# Residue replacements in a nanobody against a ribosomal subunit interface protein

The target was a ribosomal subunit interface protein from Chitinophagales, possibly a single domain of it.

Target sequence: MDIIIQSLGFKASDHLEGYIREKLGKLNPSEHVIRANVMLFQGPNRSTPNDYCEIRLEVPGNDHFVKEQSTQFEQSVDSAVNKLQQMLRKQKEKQVDHFQGRHN

Starting nanobody, numbered sequentially along the chain: EVQLVESGGGQVETGGSLRLSCQASGSTSTIIVVAWFRQRPGKEREFVATIKWGSGSTTYGSSVKGRFTISRDNAKSTVYLQMNSLKPEDTAVYYCYAGLVFDSSWGQGTQVTVSS

The predicted pose of the binder on its target:
């Protein structure tokens, strides 16, 4: 699985990048995951959840997309990975033939 | 929630300039960050430039730094990409991306072709 991490408007720490790679590496009910595209950005408001994590997971035949926000990027990553794990389990139970093109 | 429409693409000679526009409509008050990405022929989509909506802070990909400038007009909910000193390797479909409070959005893309 290729992991691409992009931080819009800031430099992600080595710890955060390592955390993301570790969490995504544990997404192992599917040996067919081709790529994970991770997008990180901060919102302007310090009094609400401000650390955004989007993950687009490329799987043969379709993609999965999640978006999470929290007070820390690590929490957003945890929530996103947990939702992706659920989506991969549901994919095993039924086939999804259609790729959602608006999110690459 | 938010729709993005890119424009300003076309064909231009090496060394030329183009200005791309990304016009946002809908719930534009929820925009947090806007970025340009591009997909070159046979390549994966790559980061070009980004601007934070609140601060106006900008960041560029290494292959375009010094040649491209991202800017915004919040009153028109529009982001621009000024592309100068264009090269054949800048040939790509350019996509606008918006990170929003509750979701995200991508435009359909605009073709830029740089001829020798």
């Amino acid at each position: 699985m290729d992991i691409i991490i992009q931080s819009l408007g800031f430099k992600a720490s080595d710890h955060l990048e390592g955390y993301i790679r570790e969490k995504l590496g544990k997404l192992n009910p599917s040996e067919h995951v081709i790529r994970a595209n991770v997008m990180l950005f901060q919102g302007p408001n310090r009094s609400t959840p401000n650390d955004y994590c989007e993950i687009r997971l490329e799987v043969p035949g379709n993609d999965h997309f999640v978006k999470e926000q929290s007070t820390q990027f690590e929490q957003s990553v945890d929530s996103a990975v947990n939702k992706l794990q659920q989506m991969l389990r549901k994919q095993k139970e039924k086939q999804v033939d259609h790729f959602q093109g608006r999110h690459n | 929630e938010v729709q993005l429409v890119e424009s300003g693409g076309g064909q231009v000679e090496t060394g030329g300039s183009l200005r791309l526009s990304c016009q946002a409509s809908g719930s534009t008050s929820t925009i947090i960050v806007v970025a340009w990405f591009r997909q070159r022929p046979g390549k994966e989509r790559e980061f070009v430039a980004t601007i934070k909506w609140g601060s106006g802070s900008t960041t560029y990909g290494s292959s375009v730094k010094g040649r491209f400038t991202i800017s915004r007009d919040n009153a028109k909910s529009t982001v621009y990409l000024q592309m100068n000193s264009l090269k054949p390797e800048d040939t790509a479909v350019y996509y606008c991306y918006a990170g929003l409070v509750f979701d995200s959005s991508w435009g359909q893309g605009t073709q830029v072709t740089v001829s020798s």

All structures were predicted, and every statement about binding rests on computed assessments of their interfaces rather than on measurement.

## Y97F and F102L

The mutant carrying Y97F and F102L, both in CDR3, ranked far worse than the starting design and was discarded. Binder Y97 had packed against target L8 and M39 and hydrogen-bonded to target E54, while F102 only grazed target K67. Phenylalanine lacks the hydroxyl for that bond, a plausible cause, although the mutant could not be placed reliably and F102L may have contributed.

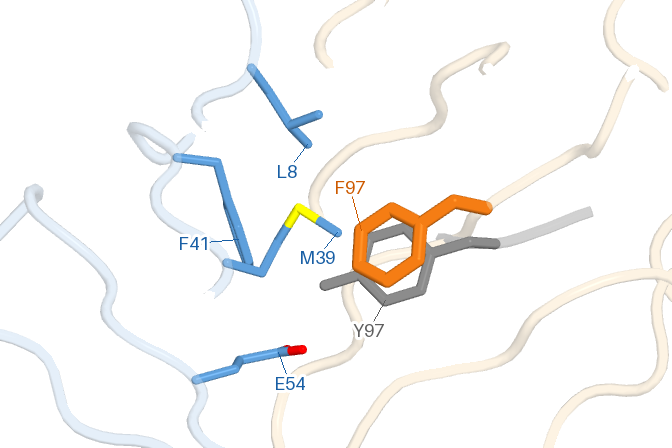
Y97F beside target L8, M39, F41 and E54, with the old side chain gray, the new one orange and target residues blue. Each close-up shows one of several predicted models, with close polar atoms joined by dashes; only those that persist from model to model count as bonds in the text.

## T59H and Y97E

Predicted binding was far weaker with T59H and Y97E, so the starting design remained the current lead. No dependable pose emerged. Binder T59, in CDR2, had scarcely reached target G9, making position 97 the likelier culprit: glutamate would remove the aromatic ring and bring a negative charge toward target E54.

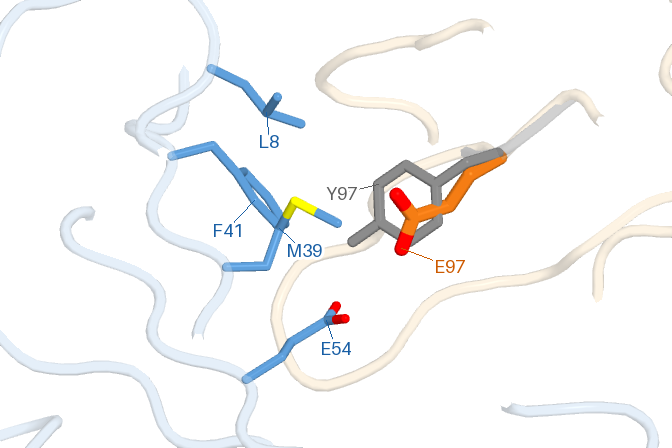
Y97E superposed on the earlier pose, with target L8, M39, F41 and E54.

## Y97S and S105D

Y97S with S105D ranked worse and was not kept. Binder S105, in CDR3, had made no consistent contact with the target. Serine at 97 retains a hydroxyl but is probably too short to reach target E54 or cover L8 and M39, though the uncertain pose left this unconfirmed.

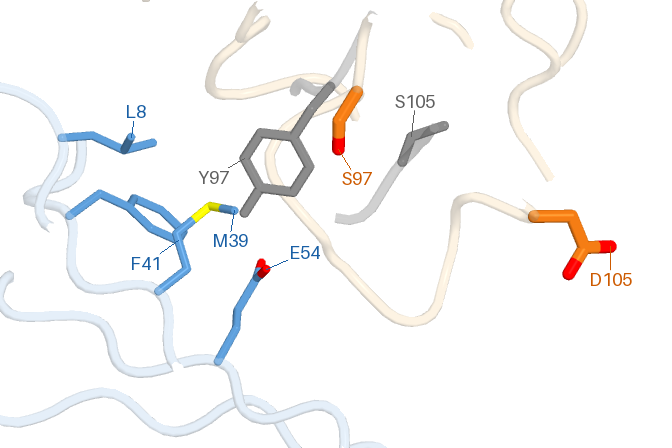
Y97S and S105D, shown with target L8, M39, F41 and E54.

## K52R and V101E

The mutant with K52R and V101E ranked better and became the current lead. In CDR2, lysine had only brushed target Q42, whereas arginine hydrogen-bonded to the backbone of target Q42 and G43. Its guanidinium group offers several donors, which suits the exposed carbonyls of a loop. CDR3 position 101 stayed at the margin of target Y52, K67 and Q69. The contacts therefore pointed to arginine, but the replacements were not tested separately.

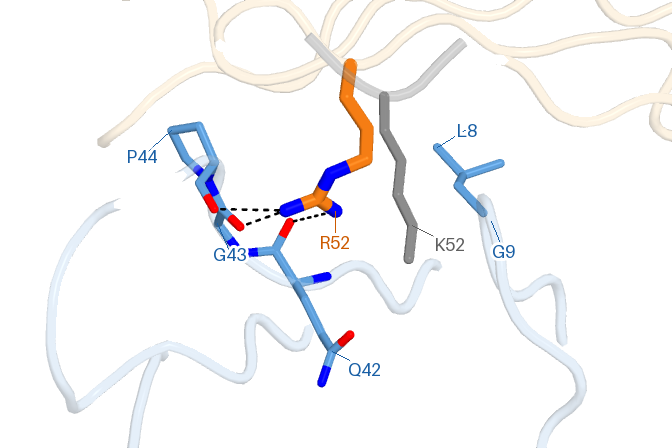
K52R with target L8, G9, Q42, G43 and P44.

## G99R and D103I

By the model, the mutant bearing G99R and D103I in CDR3 was far less likely to bind than the current lead, and its placement was unreliable. Binder G99 had lain just within reach of target F41 and K67, and D103 had formed a backbone hydrogen bond with K67. Arginine may have crowded this spot, while isoleucine removed a negative charge near the lysine.

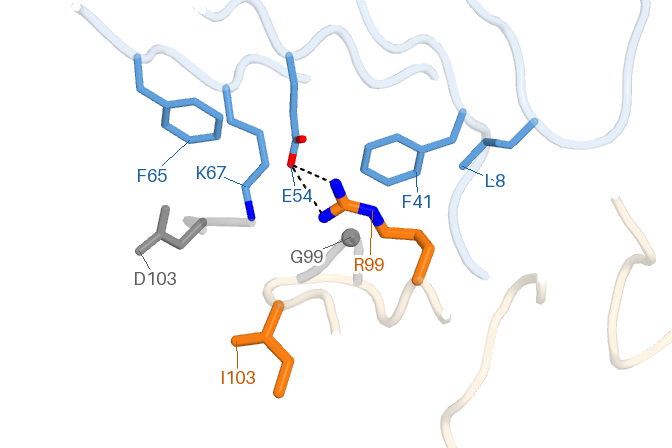
G99R and D103I near target F41, E54, F65 and K67.

## R52N and E101N

R52N and E101N left the ranking about unchanged, and the current lead was retained. The shorter asparagine at 52 still bonded to the backbone of target Q42, but not G43, and position 101 remained peripheral. Binder I32 lost its packing on target P44, while binder E44 no longer sat close to the like-charged target D2. These changes may have offset one another; in any case, arginine was not indispensable.

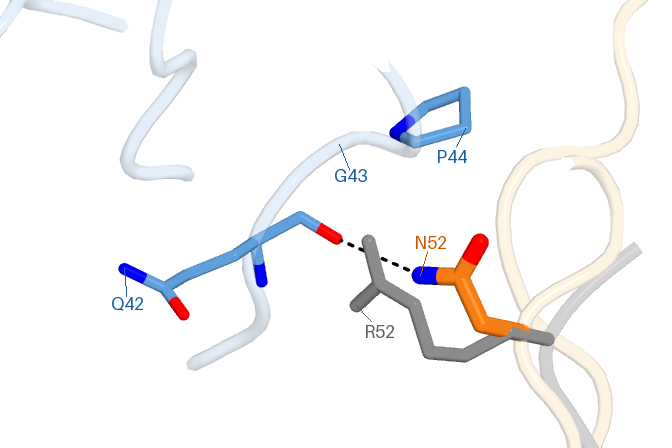
R52N beside target Q42, G43 and P44.

## V33Y and G54Y

Introducing V33Y and G54Y made predicted binding far weaker, with no credible pose. Binder V33, in CDR1, had packed on target L8 and F41, where a tyrosine may not fit. Binder G54 had no regular target contact, but replacing it could have altered the shape of CDR2.

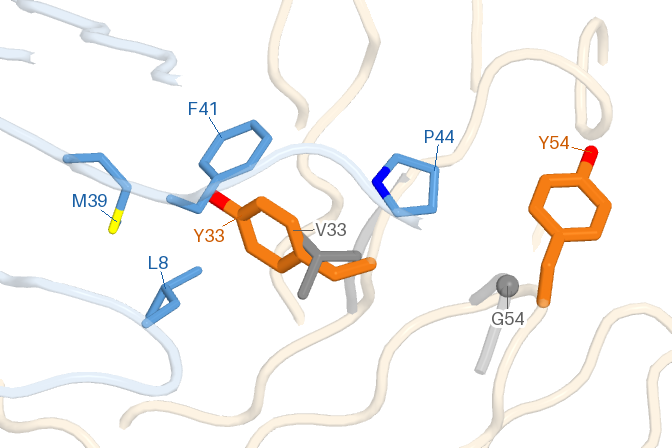
V33Y and G54Y overlaid on the earlier pose, with target L8, M39, F41 and P44.

## F102I and S104G

The CDR3 pair F102I and S104G ranked far worse. Binder S104 had hydrogen-bonded to target E54, and glycine has no hydroxyl to offer that carboxylate. F102 had little contact with target K67 but might have supported its own loop. Without a trustworthy pose, neither explanation could be confirmed.

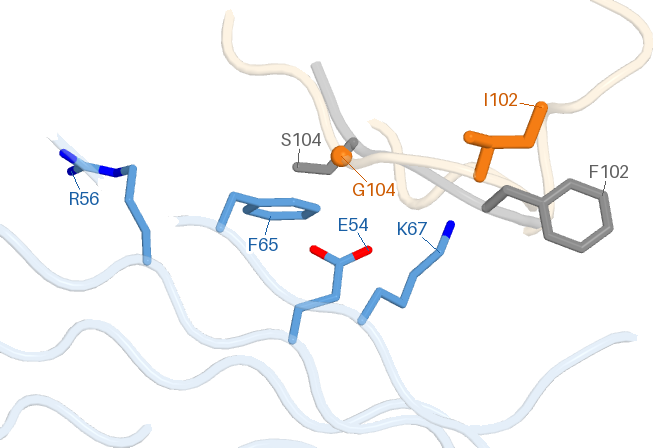
S104G and F102I with target E54, R56, F65 and K67.

## I32K and R52K

With I32K and R52K, the nanobody was far less likely to bind, by the model, and found no convincing position. Binder I32, in CDR1, had packed against target F41, G43, P44 and Y52, a largely nonpolar surface ill suited to a charge. R52K gave up arginine's backbone bonds, but the starting design had docked with lysine there, so suspicion fell mainly on I32K.

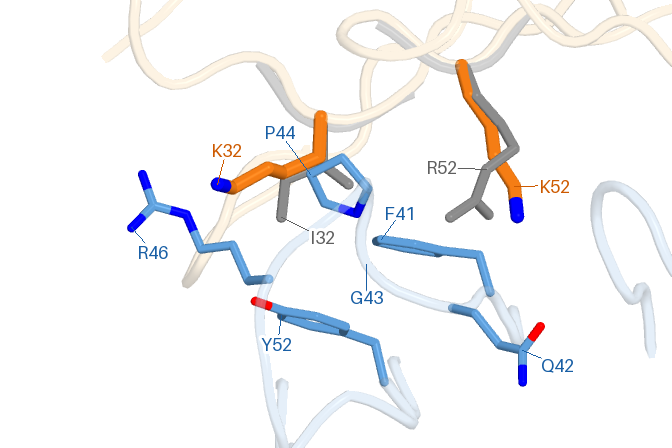
I32K and R52K laid onto the earlier pose, with target F41, Q42, G43, P44, R46 and Y52.

## R52K and Y97W

Combining R52K with Y97W gave a far worse ranking and an uncertain pose. Tryptophan is aromatic, but its larger ring and differently placed donor may not reproduce tyrosine's fit among target L8, M39 and E54. Losing the arginine at the target's Q42 and G43 may have added to the cost.

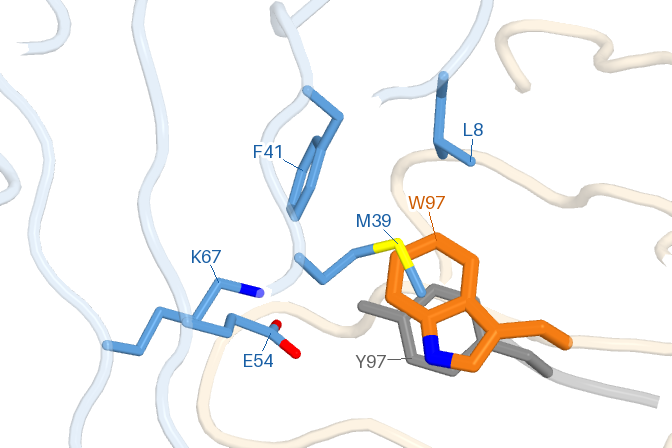
Y97W among target L8, M39, F41, E54 and K67.

## R52I and Y97L

Predicted binding fell steeply for R52I with Y97L, and the complex could not be modelled with confidence. Both replacements exchanged a hydrogen-bonding side chain for a hydrocarbon. Leucine might still pack on target L8 and M39, but it could not bond to E54, nor could isoleucine's side chain bond to the backbone of target Q42 and G43.

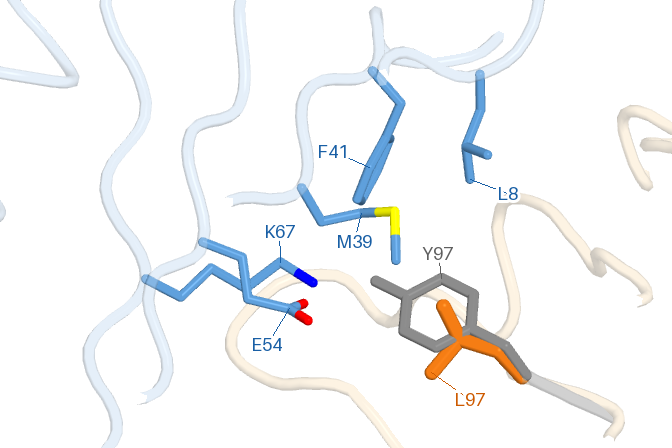
Y97L superposed on the earlier pose, with target L8, M39, F41, E54 and K67.

## L100D and S104L

The mutant containing L100D and S104L ranked far worse, without a settled pose. Binder L100, in CDR3, had engaged target K67 through a backbone hydrogen bond, which aspartate could in principle preserve. S104L offered the clearer explanation, putting a bulky nonpolar group where a hydroxyl had met target E54.

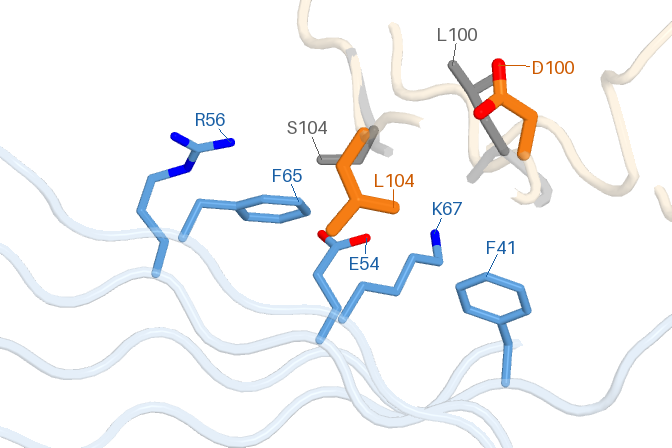
S104L and L100D overlaid on the earlier pose, with target F41, E54, R56, F65 and K67.

## R52D and F102L

R52D together with F102L left the binder far less likely to bind, by the model, and no reliable complex formed. Unlike arginine or asparagine, aspartate cannot donate a side-chain hydrogen bond to the backbone carbonyls around target Q42. Every mutant replacing binder F102 had also fared badly, so that residue may have mattered despite its slight contact with target K67.

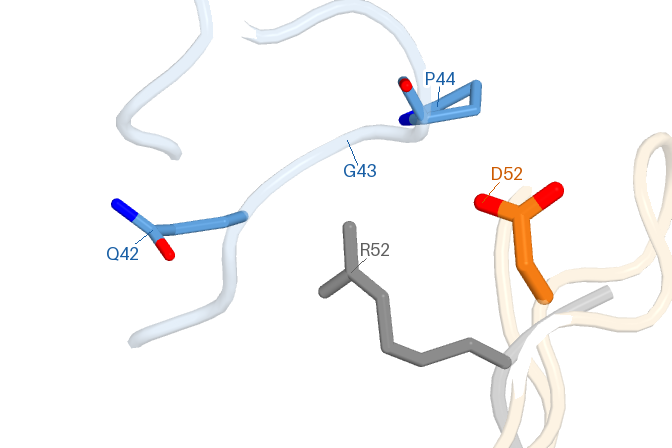
R52D next to target Q42, G43 and P44.

## T50S and L100F

T50S and L100F made predicted binding far weaker and the pose doubtful. Binder T50, in CDR2, had packed on target L8, and serine lacks its methyl group. Phenylalanine at 100 added bulk where the bond to target K67 needed only backbone, perhaps displacing the loop. Either could have been responsible.

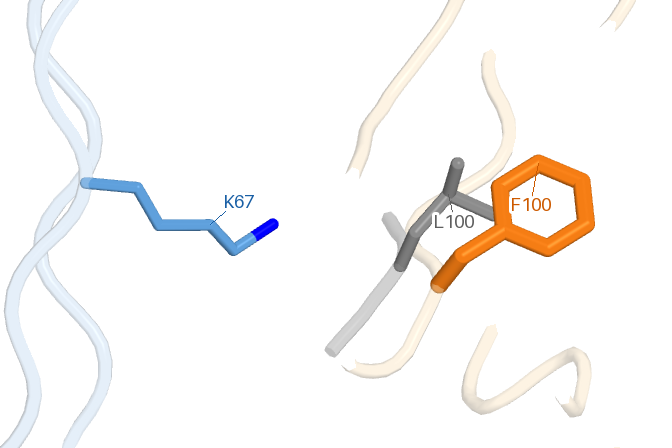
L100F laid onto the earlier pose, beside target K67.

## V33F and E101F

A far worse ranking followed V33F and E101F, with no secure placement. Binder position 101 had accommodated valine, glutamate and asparagine at the edge of the interface, though never a ring. Position 33 seemed the likelier problem, since phenylalanine, like tyrosine earlier, could overfill the space against target L8 and F41.

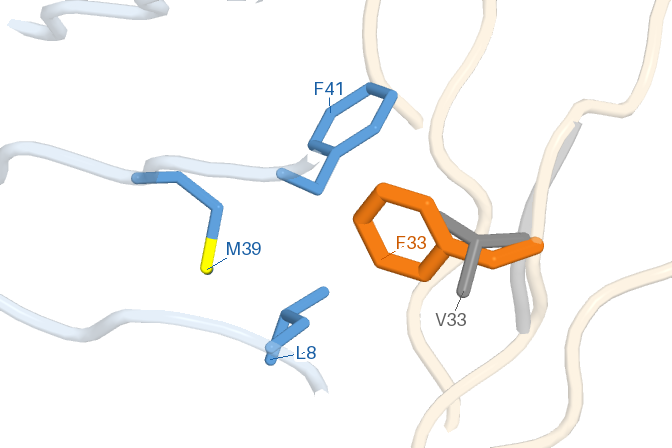
V33F superposed on the earlier pose, with target L8, M39 and F41.

## V33T and D103E

The mutant with V33T and D103E also ranked far worse and lacked a dependable pose. Threonine matches valine in shape but would present a hydroxyl to the nonpolar target L8 and F41. Glutamate kept the charge at binder position 103 while lengthening the side chain, possibly disturbing the backbone bond to target K67.

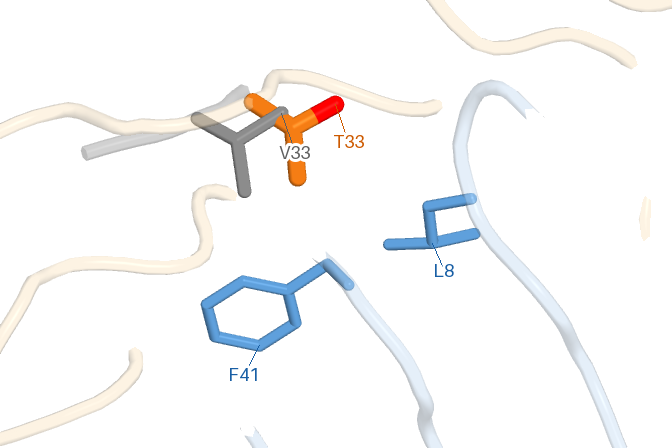
V33T against target L8 and F41.

## Y97V and G99S

Y97V and G99S made binding far less likely, by the model, and left the pose unresolved. Valine could neither bond to target E54 nor readily match tyrosine's coverage of L8 and M39. Serine at binder position 99 may also have restricted CDR3 near target F41 and K67.

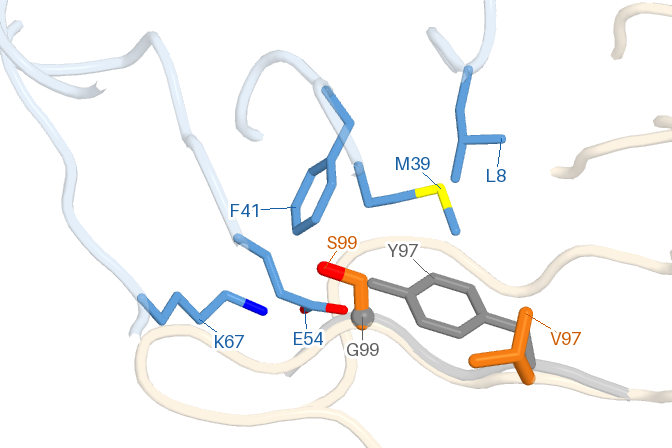
Y97V and G99S overlaid on the earlier pose, with target L8, M39, F41, E54 and K67.

## L100G and D103E

The mutant carrying L100G and D103E ranked far better and became the current lead. Glycine preserved the backbone hydrogen bond to target K67. Binder E103 made only glancing contact with K67, losing aspartate's backbone bond, but binder S104 gained a hydrogen bond to that lysine. Glycine's flexibility may have let CDR3 settle more favorably, which aspartate and phenylalanine at 100 would not allow, though neither replacement was tested alone. Since D103E was compatible with this gain, V33T became the likelier cause of the earlier decline.

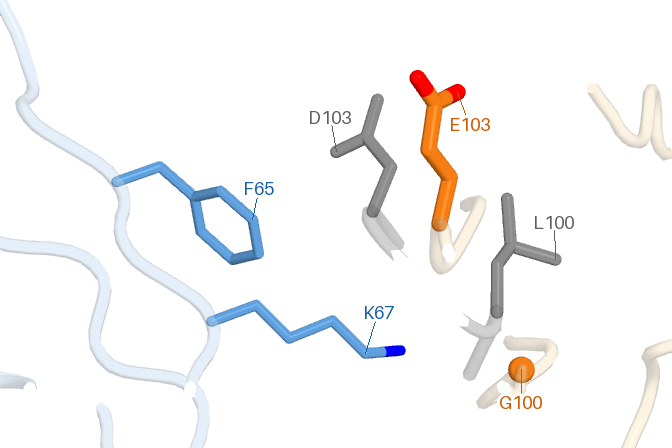
L100G and D103E with target F65 and K67.

## I32L and R52S

Predicted binding was weaker with I32L and R52S, and neither was carried forward. Leucine still packed on target F41, G43 and Y52 but no longer on P44, while serine made no lasting target contact. The asparagine mutant had also lost P44 without falling in rank, so the absence of any hydrogen bond from binder position 52 was probably the greater loss.

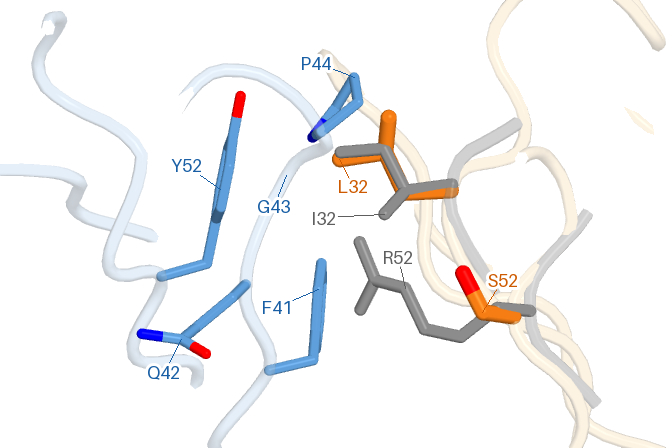
I32L and R52S beside target F41, Q42, G43, P44 and Y52.

## The resulting design and the target's preferences

The best design carried K52R, L100G, V101E and D103E. It ranked far better than the starting nanobody, and its interface was predicted with confidence.

Final sequence: EVQLVESGGGQVETGGSLRLSCQASGSTSTIIVVAWFRQRPGKEREFVATIRWGSGSTTYGSSVKGRFTISRDNAKSTVYLQMNSLKPEDTAVYYCYAGGEFESSWGQGTQVTVSS

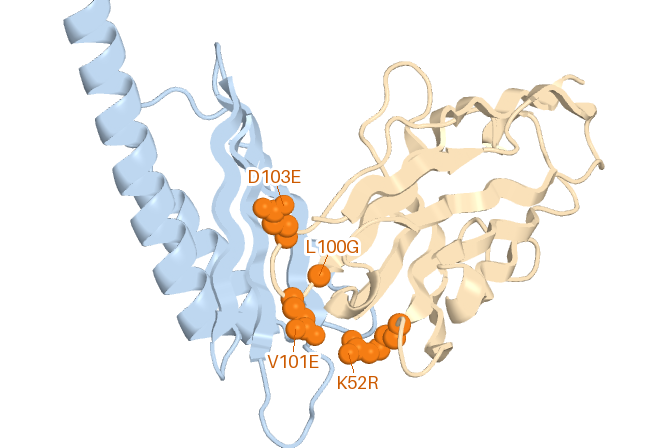
The whole final complex, with the target pale blue, the binder pale orange and side chains that differ from the start as orange spheres.

The predictions favored nonpolar coverage of target L8, M39 and F41. Binder V33, A35, F47 and Y97 packed on L8; Y97 and framework F37 and W106 on M39; and I32 and V33 on F41. Tyrosine at 97 combined packing with a hydrogen bond to target E54, and every mutant replacing it ranked lower. Position 33 appeared to need a small hydrophobic side chain, and position 32 an aliphatic one.

Around this core, the model favored well-placed polar partners: arginine or asparagine at binder position 52 for the target backbone at Q42, serine at 104 for target E54 and K67, and framework E44 in a salt bridge with target R35. Glycine at 100, paired with glutamate at 103, best suited the approach to K67.

With the caveat that replacements were always tested in pairs, the predictions argued against rings or a hydroxyl at 33, a positive charge at 32, acidic or nonpolar residues at 52, larger residues at 99, replacing F102, and removing the hydroxyl at 97 or 104.